Substitutions in a minibinder against a SleB domain-containing cell wall hydrolase

The target is a cell wall hydrolase SleB domain-containing protein.

Target sequence: MTTTEATLLSLAIAASCMVADKMYSKEFEYITNLKLKEEKLKEEFAINDEDKIKSYIALCKRRKNCRAVAEAIYYEARSESRIGMQGVAFTILNRAMNPTRWPNTPYSVVYYKCQFSYTCDGSRKQGFKEKDKWDLANIVAYRAINRLSSDPTNGADHYYAPHRVSKPYWAKKMRKTAKLGNHVFYKS

Starting binder: DDDDDDDKLDWFFFYLRQKNPKASPPLQLLQLLLQERNSSPSTRALVMAIFSALAKSMSKSEARRLLKMIVNFLPFSDEEIREMKRAIAQR

Predicted structure:
Amino acid sequence: MTTTEATLLSLAIAASCMVADKMYSKEFEYITNLKLKEEKLKEEFAINDEDKIKSYIALCKRRKNCRAVAEAIYYEARSESRIGMQGVAFTILNRAMNPTRWPNTPYSVVYYKCQFSYTCDGSRKQGFKEKDKWDLANIVAYRAINRLSSDPTNGADHYYAPHRVSKPYWAKKMRKTAKLGNHVFYKS
Amino acid sequence: DDDDDDDKLDWFFFYLRQKNPKASPPLQLLQLLLQERNSSPSTRALVMAIFSALAKSMSKSEARRLLKMIVNFLPFSDEEIREMKRAIAQR
């Protein structure tokens, strides 16, 4: 373990202790533990993976940002594996986290300047005919925005599919960060 | 409506958890409490305690944005709001 690694570990432990120390006040700890236990019991009672997955789909469809991410996954990646769909989801979220270049919400990123062509070319009129892939898109989007999955793209904000299109001009100027299924991801 | 408010809450808490990964558990609890919309004095007290602890570990700008979100979800009194503002200032 290097001196730098030891220093960073020590700083992380100290930061965790400082936050935990303030949250250990007797009153705060008691109330927090009661609420956490209550929420854990609700989760255990509500029960199986099927009910949880149905809940994710329903919540995502009702929440504008989640629904927009699911929509983009459906039109951009419905033929891709789950990890490929996750890559598209995190590309959108990474753009939304960079407000100097993109709008500051997932919904506004998806509809920004026709960058997702399906928003501008009439494709949306087709709806969501492949119900199983629409459900999966909602699950993937919900898990991404609620931090139930992690970013497989290493911070990418661009991608393309080499089997469908020639390498875009911007890819020559960006760092390749991942290949997930048929999509290659880049960070600007 | 409640779906629009929850939508904004989900995205803002994604942002906060990305910026403050070590504060993720108390942020997760706070998100659940706000979405529950229970305005009882005990819930408001717990939200205030969580907020005061979080305000020490995040930027003042983030803490002010979080407070604005919190008061949109639960009916805090002016004195309760002043107490949370004081927690931001005492860093």

All structures and changes in binding described here are computed predictions, and none has been confirmed by measurement.

1. Compared with the starting design, which is the first incumbent, the binder carrying Q31S shows a large predicted loss of affinity. Gln31, in binder helix 2, only grazes target Asn146, yet with serine there the complex cannot be modelled reliably. The shorter side chain may fail to reach the target, although so light a contact hardly explains so large a loss.

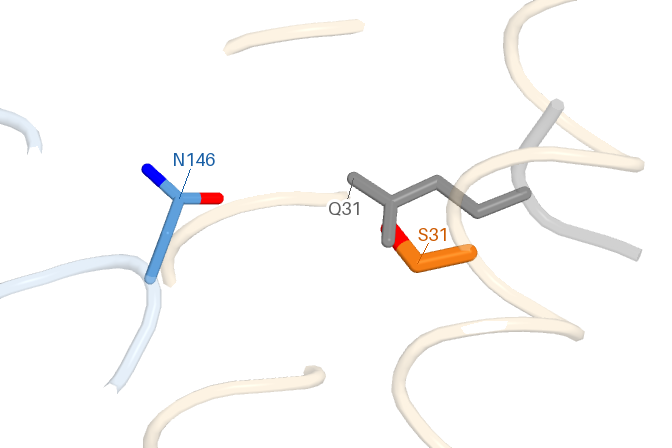
Q31S beside target Asn146, with the old side chain in gray, the new one in orange and target residues in blue. These views use one predicted model apiece and draw its polar contacts as dashes; the description keeps to bonds found in a majority of the models.

2. Consider K19L, I50L and L54I together. Relative to the incumbent, predicted affinity is sharply lowered, and no dependable binding arrangement emerges. Lys19 in binder helix 1 rests against target Met97, while in helix 3 Ile50 brushes target Phe28 and Leu54 has no lasting contact. Exchanging leucine and isoleucine alters branching and can disturb packing, but no single substitution can be blamed.

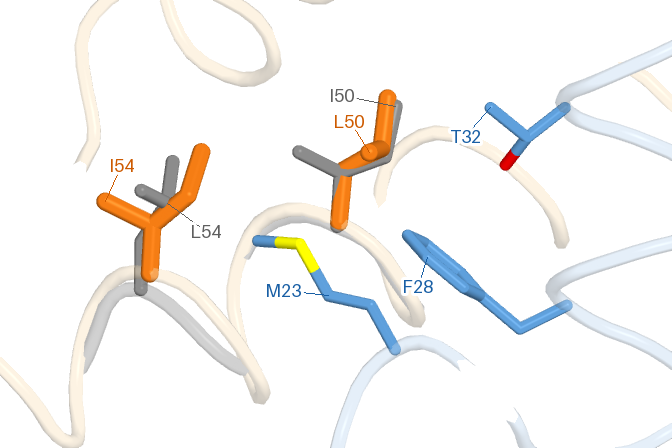
I50L and L54I near target Met23, Phe28 and Thr32, with the variant overlaid on the earlier design's pose.

3. What D7S, S24T and L29M do together is reduce predicted binding. In binder helix 1, Ser7 preserves the hydrogen bonds of Asp7 to target Lys64 and Asn65, but packs only against target Arg63 rather than also against that pair. In helix 2, Thr24 grazes target Arg147, and Met29 meets target Lys35, whereas Leu29 lay against target Thr32 and Leu36. The binder shifts, and its Phe14 loses contact with target Arg147. Any of these changes could contribute.

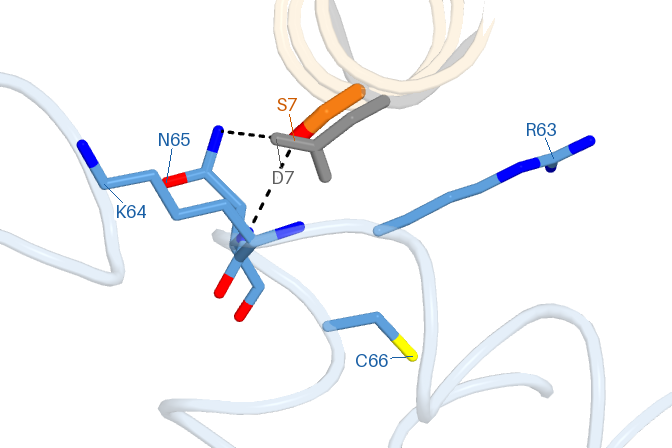
D7S with target Arg63, Lys64, Asn65 and Cys66.

4. When the Q18L variant is examined, the predicted result is a large loss relative to the incumbent. Gln18 in binder helix 1 lies against target Met97, a seemingly suitable neighbor for leucine, yet the variant finds no well-defined position on the target. Target Arg147 is also nearby, so this site may need an amide capable of hydrogen bonding.

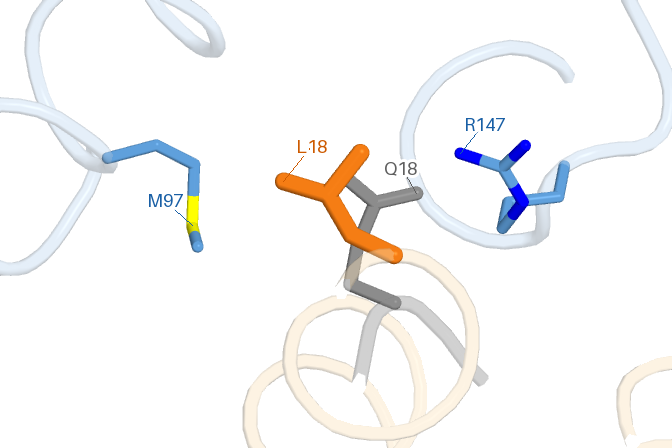
Q18L with target Met97 and Arg147.

5. For L33D, the prediction is greatly reduced binding. Leu33 in binder helix 2 makes no persistent target contact, so the interface does not explain why the variant cannot be placed with confidence. Aspartate is charged and a poor helix former, and it may unsettle the binder's own fold.

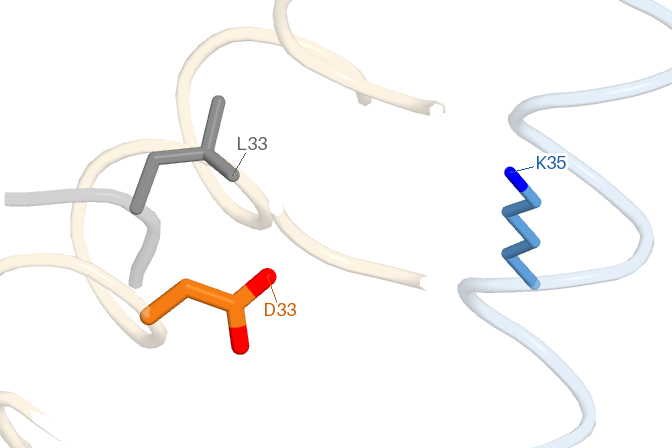
L33D near target Lys35.

6. In comparison to the incumbent, the binder carrying N38M shows a steep fall in predicted affinity. Asn38 sits in a binder loop with no regular target contact, and the variant yields no trustworthy complex. Asparagine often stabilizes turns in ways methionine cannot, which offers a possible explanation where the contacts give none.

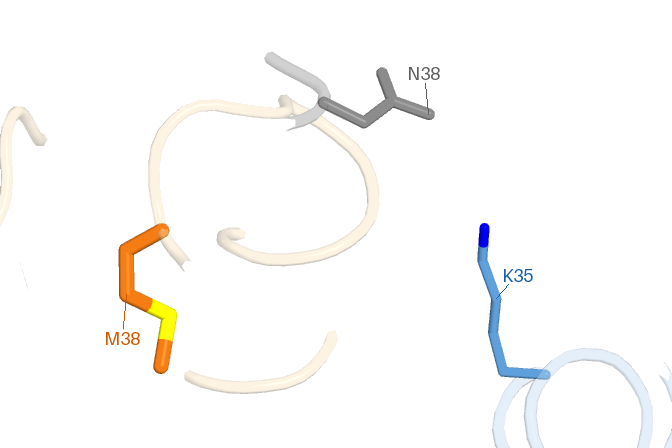
N38M near target Lys35, with the variant overlaid on the earlier design's pose.

7. Consider F14Q. The predicted affinity of this binder is far below that of the incumbent. Phe14 in binder helix 1 lies against target Leu93, Met97, Ile145 and Arg147, a largely hydrophobic patch well suited to an aromatic ring. Polar glutamine presumably covers that surface poorly, and no convincing complex remains.

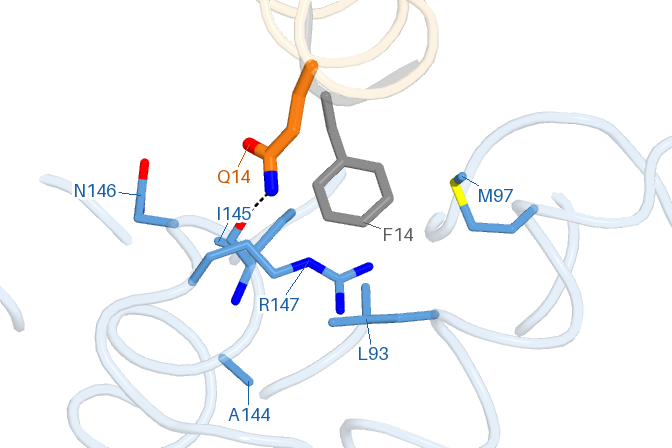
F14Q among target Leu93, Met97, Ile145 and Arg147.

8. What D6L does, in essence, is boost predicted binding, and the variant becomes the incumbent. Both Asp6 and Leu6, in binder helix 1, pack against target Arg63, so the contacts alone do not explain the gain. The aspartate forms no salt bridge there. Leucine may better suit the hydrocarbon stem of the arginine, and may steady the helix by relieving repulsion in a run of aspartates.

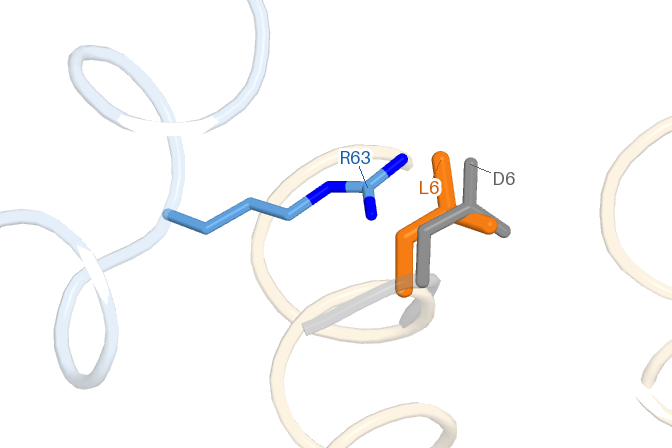
D6L beside target Arg63.

9. Binding is next examined for D7E, and the computed result is a heavy loss relative to the new incumbent. Binder Asp7 fits against target Arg63, Lys64 and Asn65, hydrogen bonding to the backbone of the latter two and also to the Asn65 side chain. Glutamate keeps the charge but gives no reliable complex, which suggests that its extra methylene group overshoots these partners.

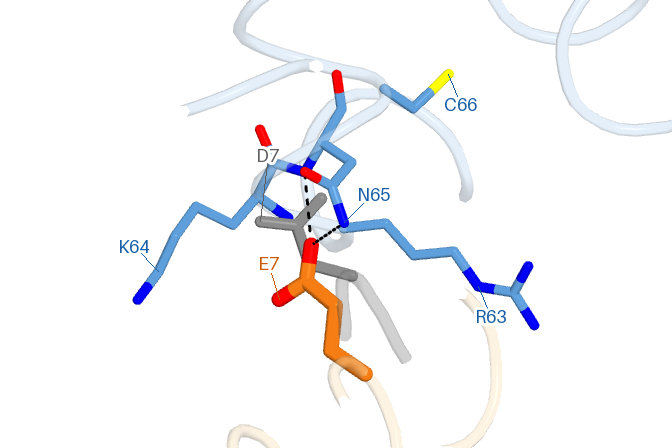
D7E with target Arg63, Lys64, Asn65 and Cys66.

10. For D7E, Y15K and L29K combined, the prediction is much weaker binding, with no settled placement. Tyr15 in binder helix 1 rests on target Met97, while binder Leu29 has no steady contact in this incumbent. Because D7E alone is enough to produce such a loss, the round says little about either lysine.

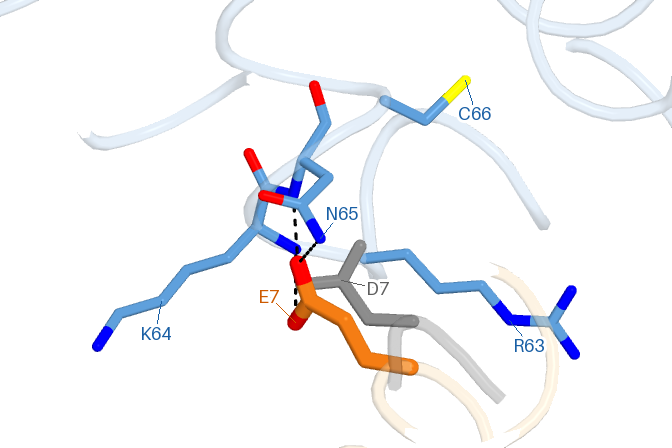
D7E, from the combined variant, with target Arg63, Lys64, Asn65 and Cys66.

11. Compared with the incumbent, the binder carrying D10E, S24F and L32Y shows a predicted gain in affinity, and all three substitutions are carried forward. In binder helix 1, Glu10 keeps the salt bridge of Asp10 to target Arg63 and adds packing against that residue and target Asn146. In helix 2, Phe24 reaches target Arg147, where serine had no stable contact, and an aromatic ring is a good partner for arginine. Tyr32, like Leu32, stays clear of lasting contact. As the binder shifts, its Trp11 meets target Ile145, its Gln28 hydrogen bonds to the backbone of target Asn146, and its Arg17 no longer holds a like charge close to target Arg147. The credit belongs to the combination.

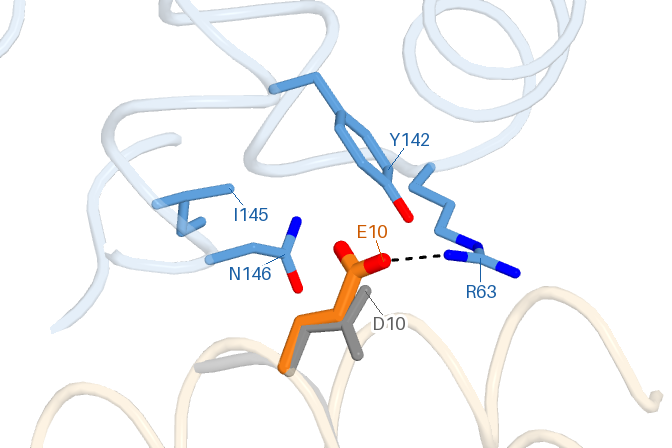
D10E with target Arg63, Tyr142, Ile145 and Asn146.

12. Consider W11Y, K19D and F24M. Predicted affinity is lowered drastically, and the binder's position becomes uncertain. Trp11 in binder helix 1 nestles among target Ala96, Met97, Thr105, Pro106 and Ile145 and hydrogen bonds to the backbone of target Asn104. Tyrosine probably cannot reproduce both the shape and the bond of the indole. However, the other substitutions also replace residues that touch target Met97 and Arg147, so the cause is not isolated.

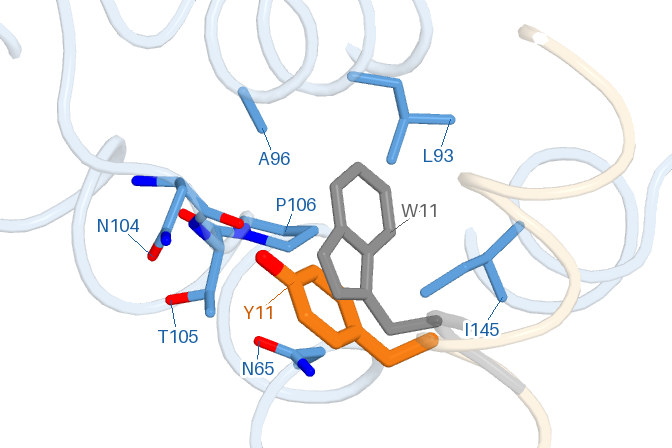
W11Y near target Ala96, Asn104, Thr105, Pro106 and Ile145, with the variant overlaid on the earlier design's pose.

13. What D7S does on its own is leave predicted binding about as it was, and the incumbent stays. Binder Ser7 again keeps the hydrogen bonds to target Lys64 and Asn65 while giving up packing against them. With a shift of the binder, its Glu10 gains a hydrogen bond to target Asn146 and its Trp11 trades target Ile145 for Leu93. Set beside D7E, this suggests that position 7 needs a short polar group more than a negative charge.

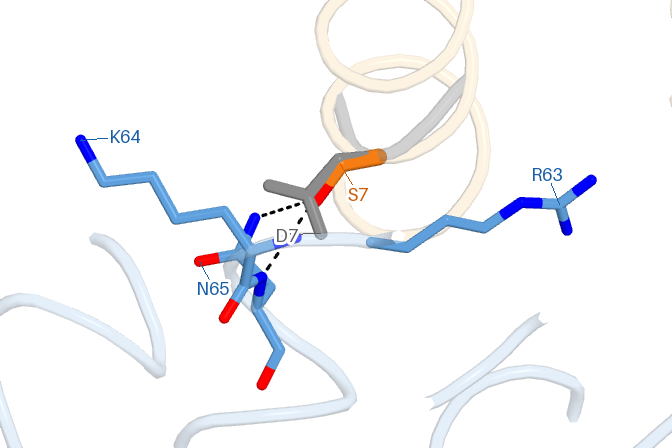
D7S with target Arg63, Lys64 and Asn65, with the old binder overlaid on the new pose.

14. For the variant with L29I and A45K, the predicted result is near parity with the incumbent, and neither substitution is kept. Binder Ile29 just reaches target Lys35, and position 45 in binder helix 3 has no sustained contact with either side chain. Binder Glu10 gains a hydrogen bond to target Asn146, without evident benefit. Both substituted sites appear peripheral here.

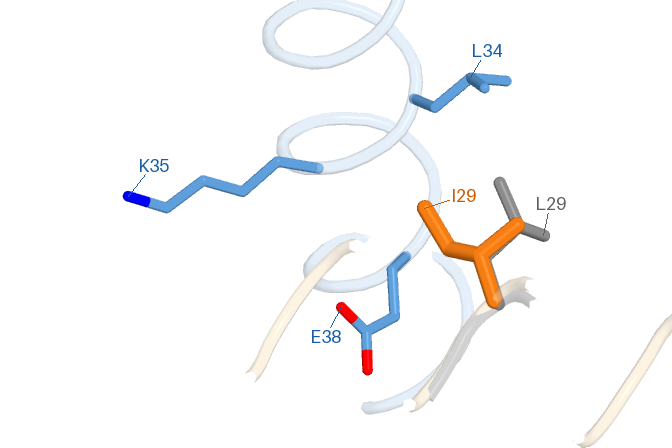
L29I near target Leu34, Lys35 and Glu38, with the old binder overlaid on the new pose.

15. For D3E, W11L and Q18I, the prediction is severely reduced binding, with no credible complex. All lie in binder helix 1. Asp3 forms a salt bridge with target Arg62, Trp11 fills the site around target Met97 and Pro106, and Gln18 now hydrogen bonds to target Arg147 as well as touching Met97. Leucine and isoleucine cannot make the side-chain hydrogen bonds of the residues they replace. That fits the earlier losses involving positions 11 and 18, although the blame cannot be divided.

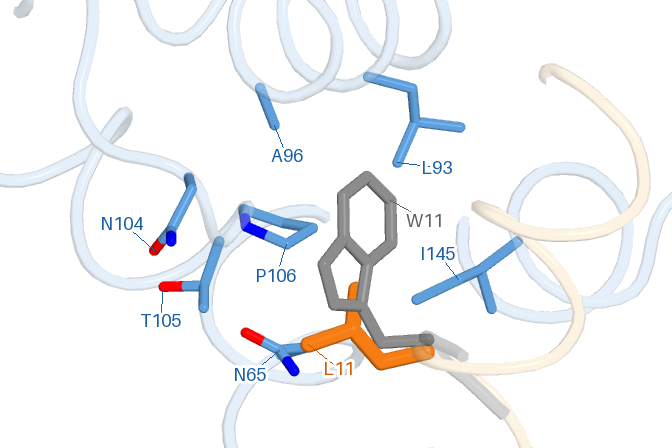
W11L near target Leu93, Ala96, Asn104, Pro106 and Ile145, with the variant overlaid on the earlier design's pose.

16. In comparison to the incumbent, the binder carrying D7S, L46P and E62D shows essentially no change in predicted affinity and is not adopted. Binder Ser7 bonds to target Asn65 but no longer to the Lys64 backbone. Pro46 in binder helix 3 makes a new contact with target Ile13, while position 62 in helix 4 remains out of steady contact. The binder shifts, and its Glu10 gains contacts with target Ile145 and Asn146 but loses packing against Arg63. Gains and losses may simply cancel.

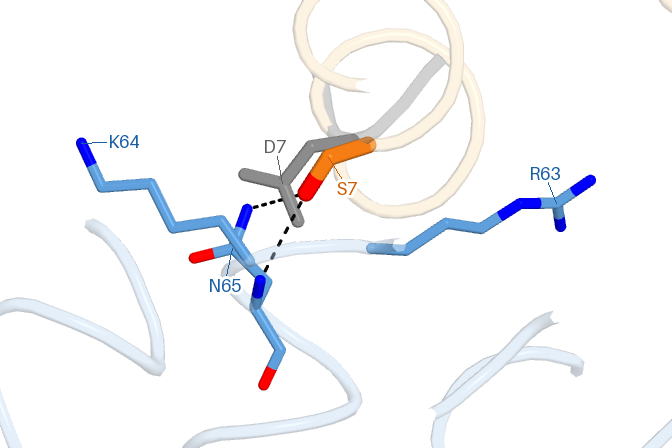
D7S with target Arg63, Lys64 and Asn65, with the old binder overlaid on the new pose.

17. Consider D7S with P25K. Predicted affinity is raised, and the variant replaces the incumbent. Binder Ser7 retains the hydrogen bonds to target Lys64 and Asn65. Lys25 in binder helix 2 packs against target Leu36, where proline had no stable contact. The binder shifts, its Glu10 bonding to target Asn146 as its Gln28 lets go, and its Trp11 meets target Leu93. Since D7S alone is neutral on the same incumbent, the gain points to P25K, at least alongside Ser7. The long hydrocarbon stem of lysine plausibly supplies the reach.

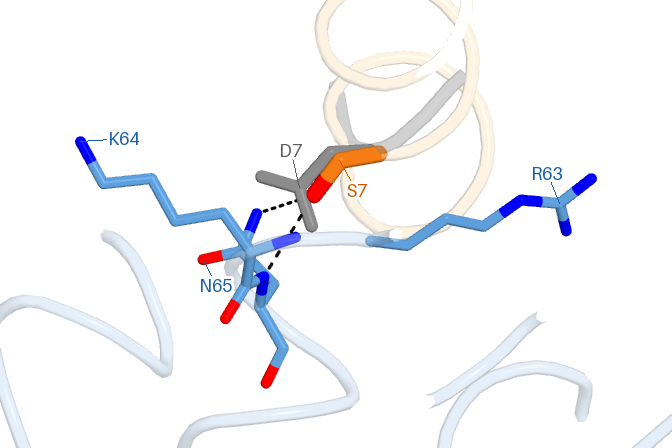
D7S with target Arg63, Lys64 and Asn65, with the old binder overlaid on the new pose.

The design from round 17 is the best overall. It carries D6L, D7S, D10E, S24F, P25K and L32Y, is confidently modelled on the target, and is predicted to bind far better than the starting design.

Final binder: DDDDDLSKLEWFFFYLRQKNPKAFKPLQLLQYLLQERNSSPSTRALVMAIFSALAKSMSKSEARRLLKMIVNFLPFSDEEIREMKRAIAQR

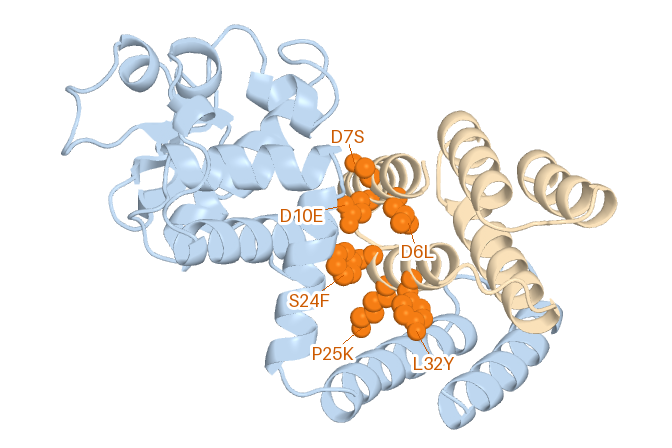
The whole final complex, with the target in pale blue, the binder in pale orange and side chains that differ from the start as orange spheres.

The predictions favor an interface carried by binder helix 1, with the large aromatic residues Trp11 and Phe14 covering the hydrophobic surface around target Leu93 and Met97. Beside them, binder Tyr15 rests on Met97, and Gln18 supplies an amide for target Arg147. Toward the start of the helix, they favor acidic residues at positions 3 and 10 opposite target Arg62 and Arg63, leucine at 6, and a short polar residue, aspartate or serine, at 7 for target Lys64 and Asn65.

In binder helix 2, the favored design offers an aromatic ring at 24 to target Arg147, a long side chain at 25 to target Leu36, and hydrogen bonds from Gln31 to target Asn146 and from Tyr32 to target Glu39. Positions 24 and 32 are supported only as part of a combination.

The predictions argue against lengthening binder residue 7 to glutamate, making 14 polar, making 18 aliphatic or shortening 31, and, less directly, against shrinking Trp11. They also disfavor aspartate at 33 and methionine at 38, where the original residues may support the binder's fold without steadily touching the target.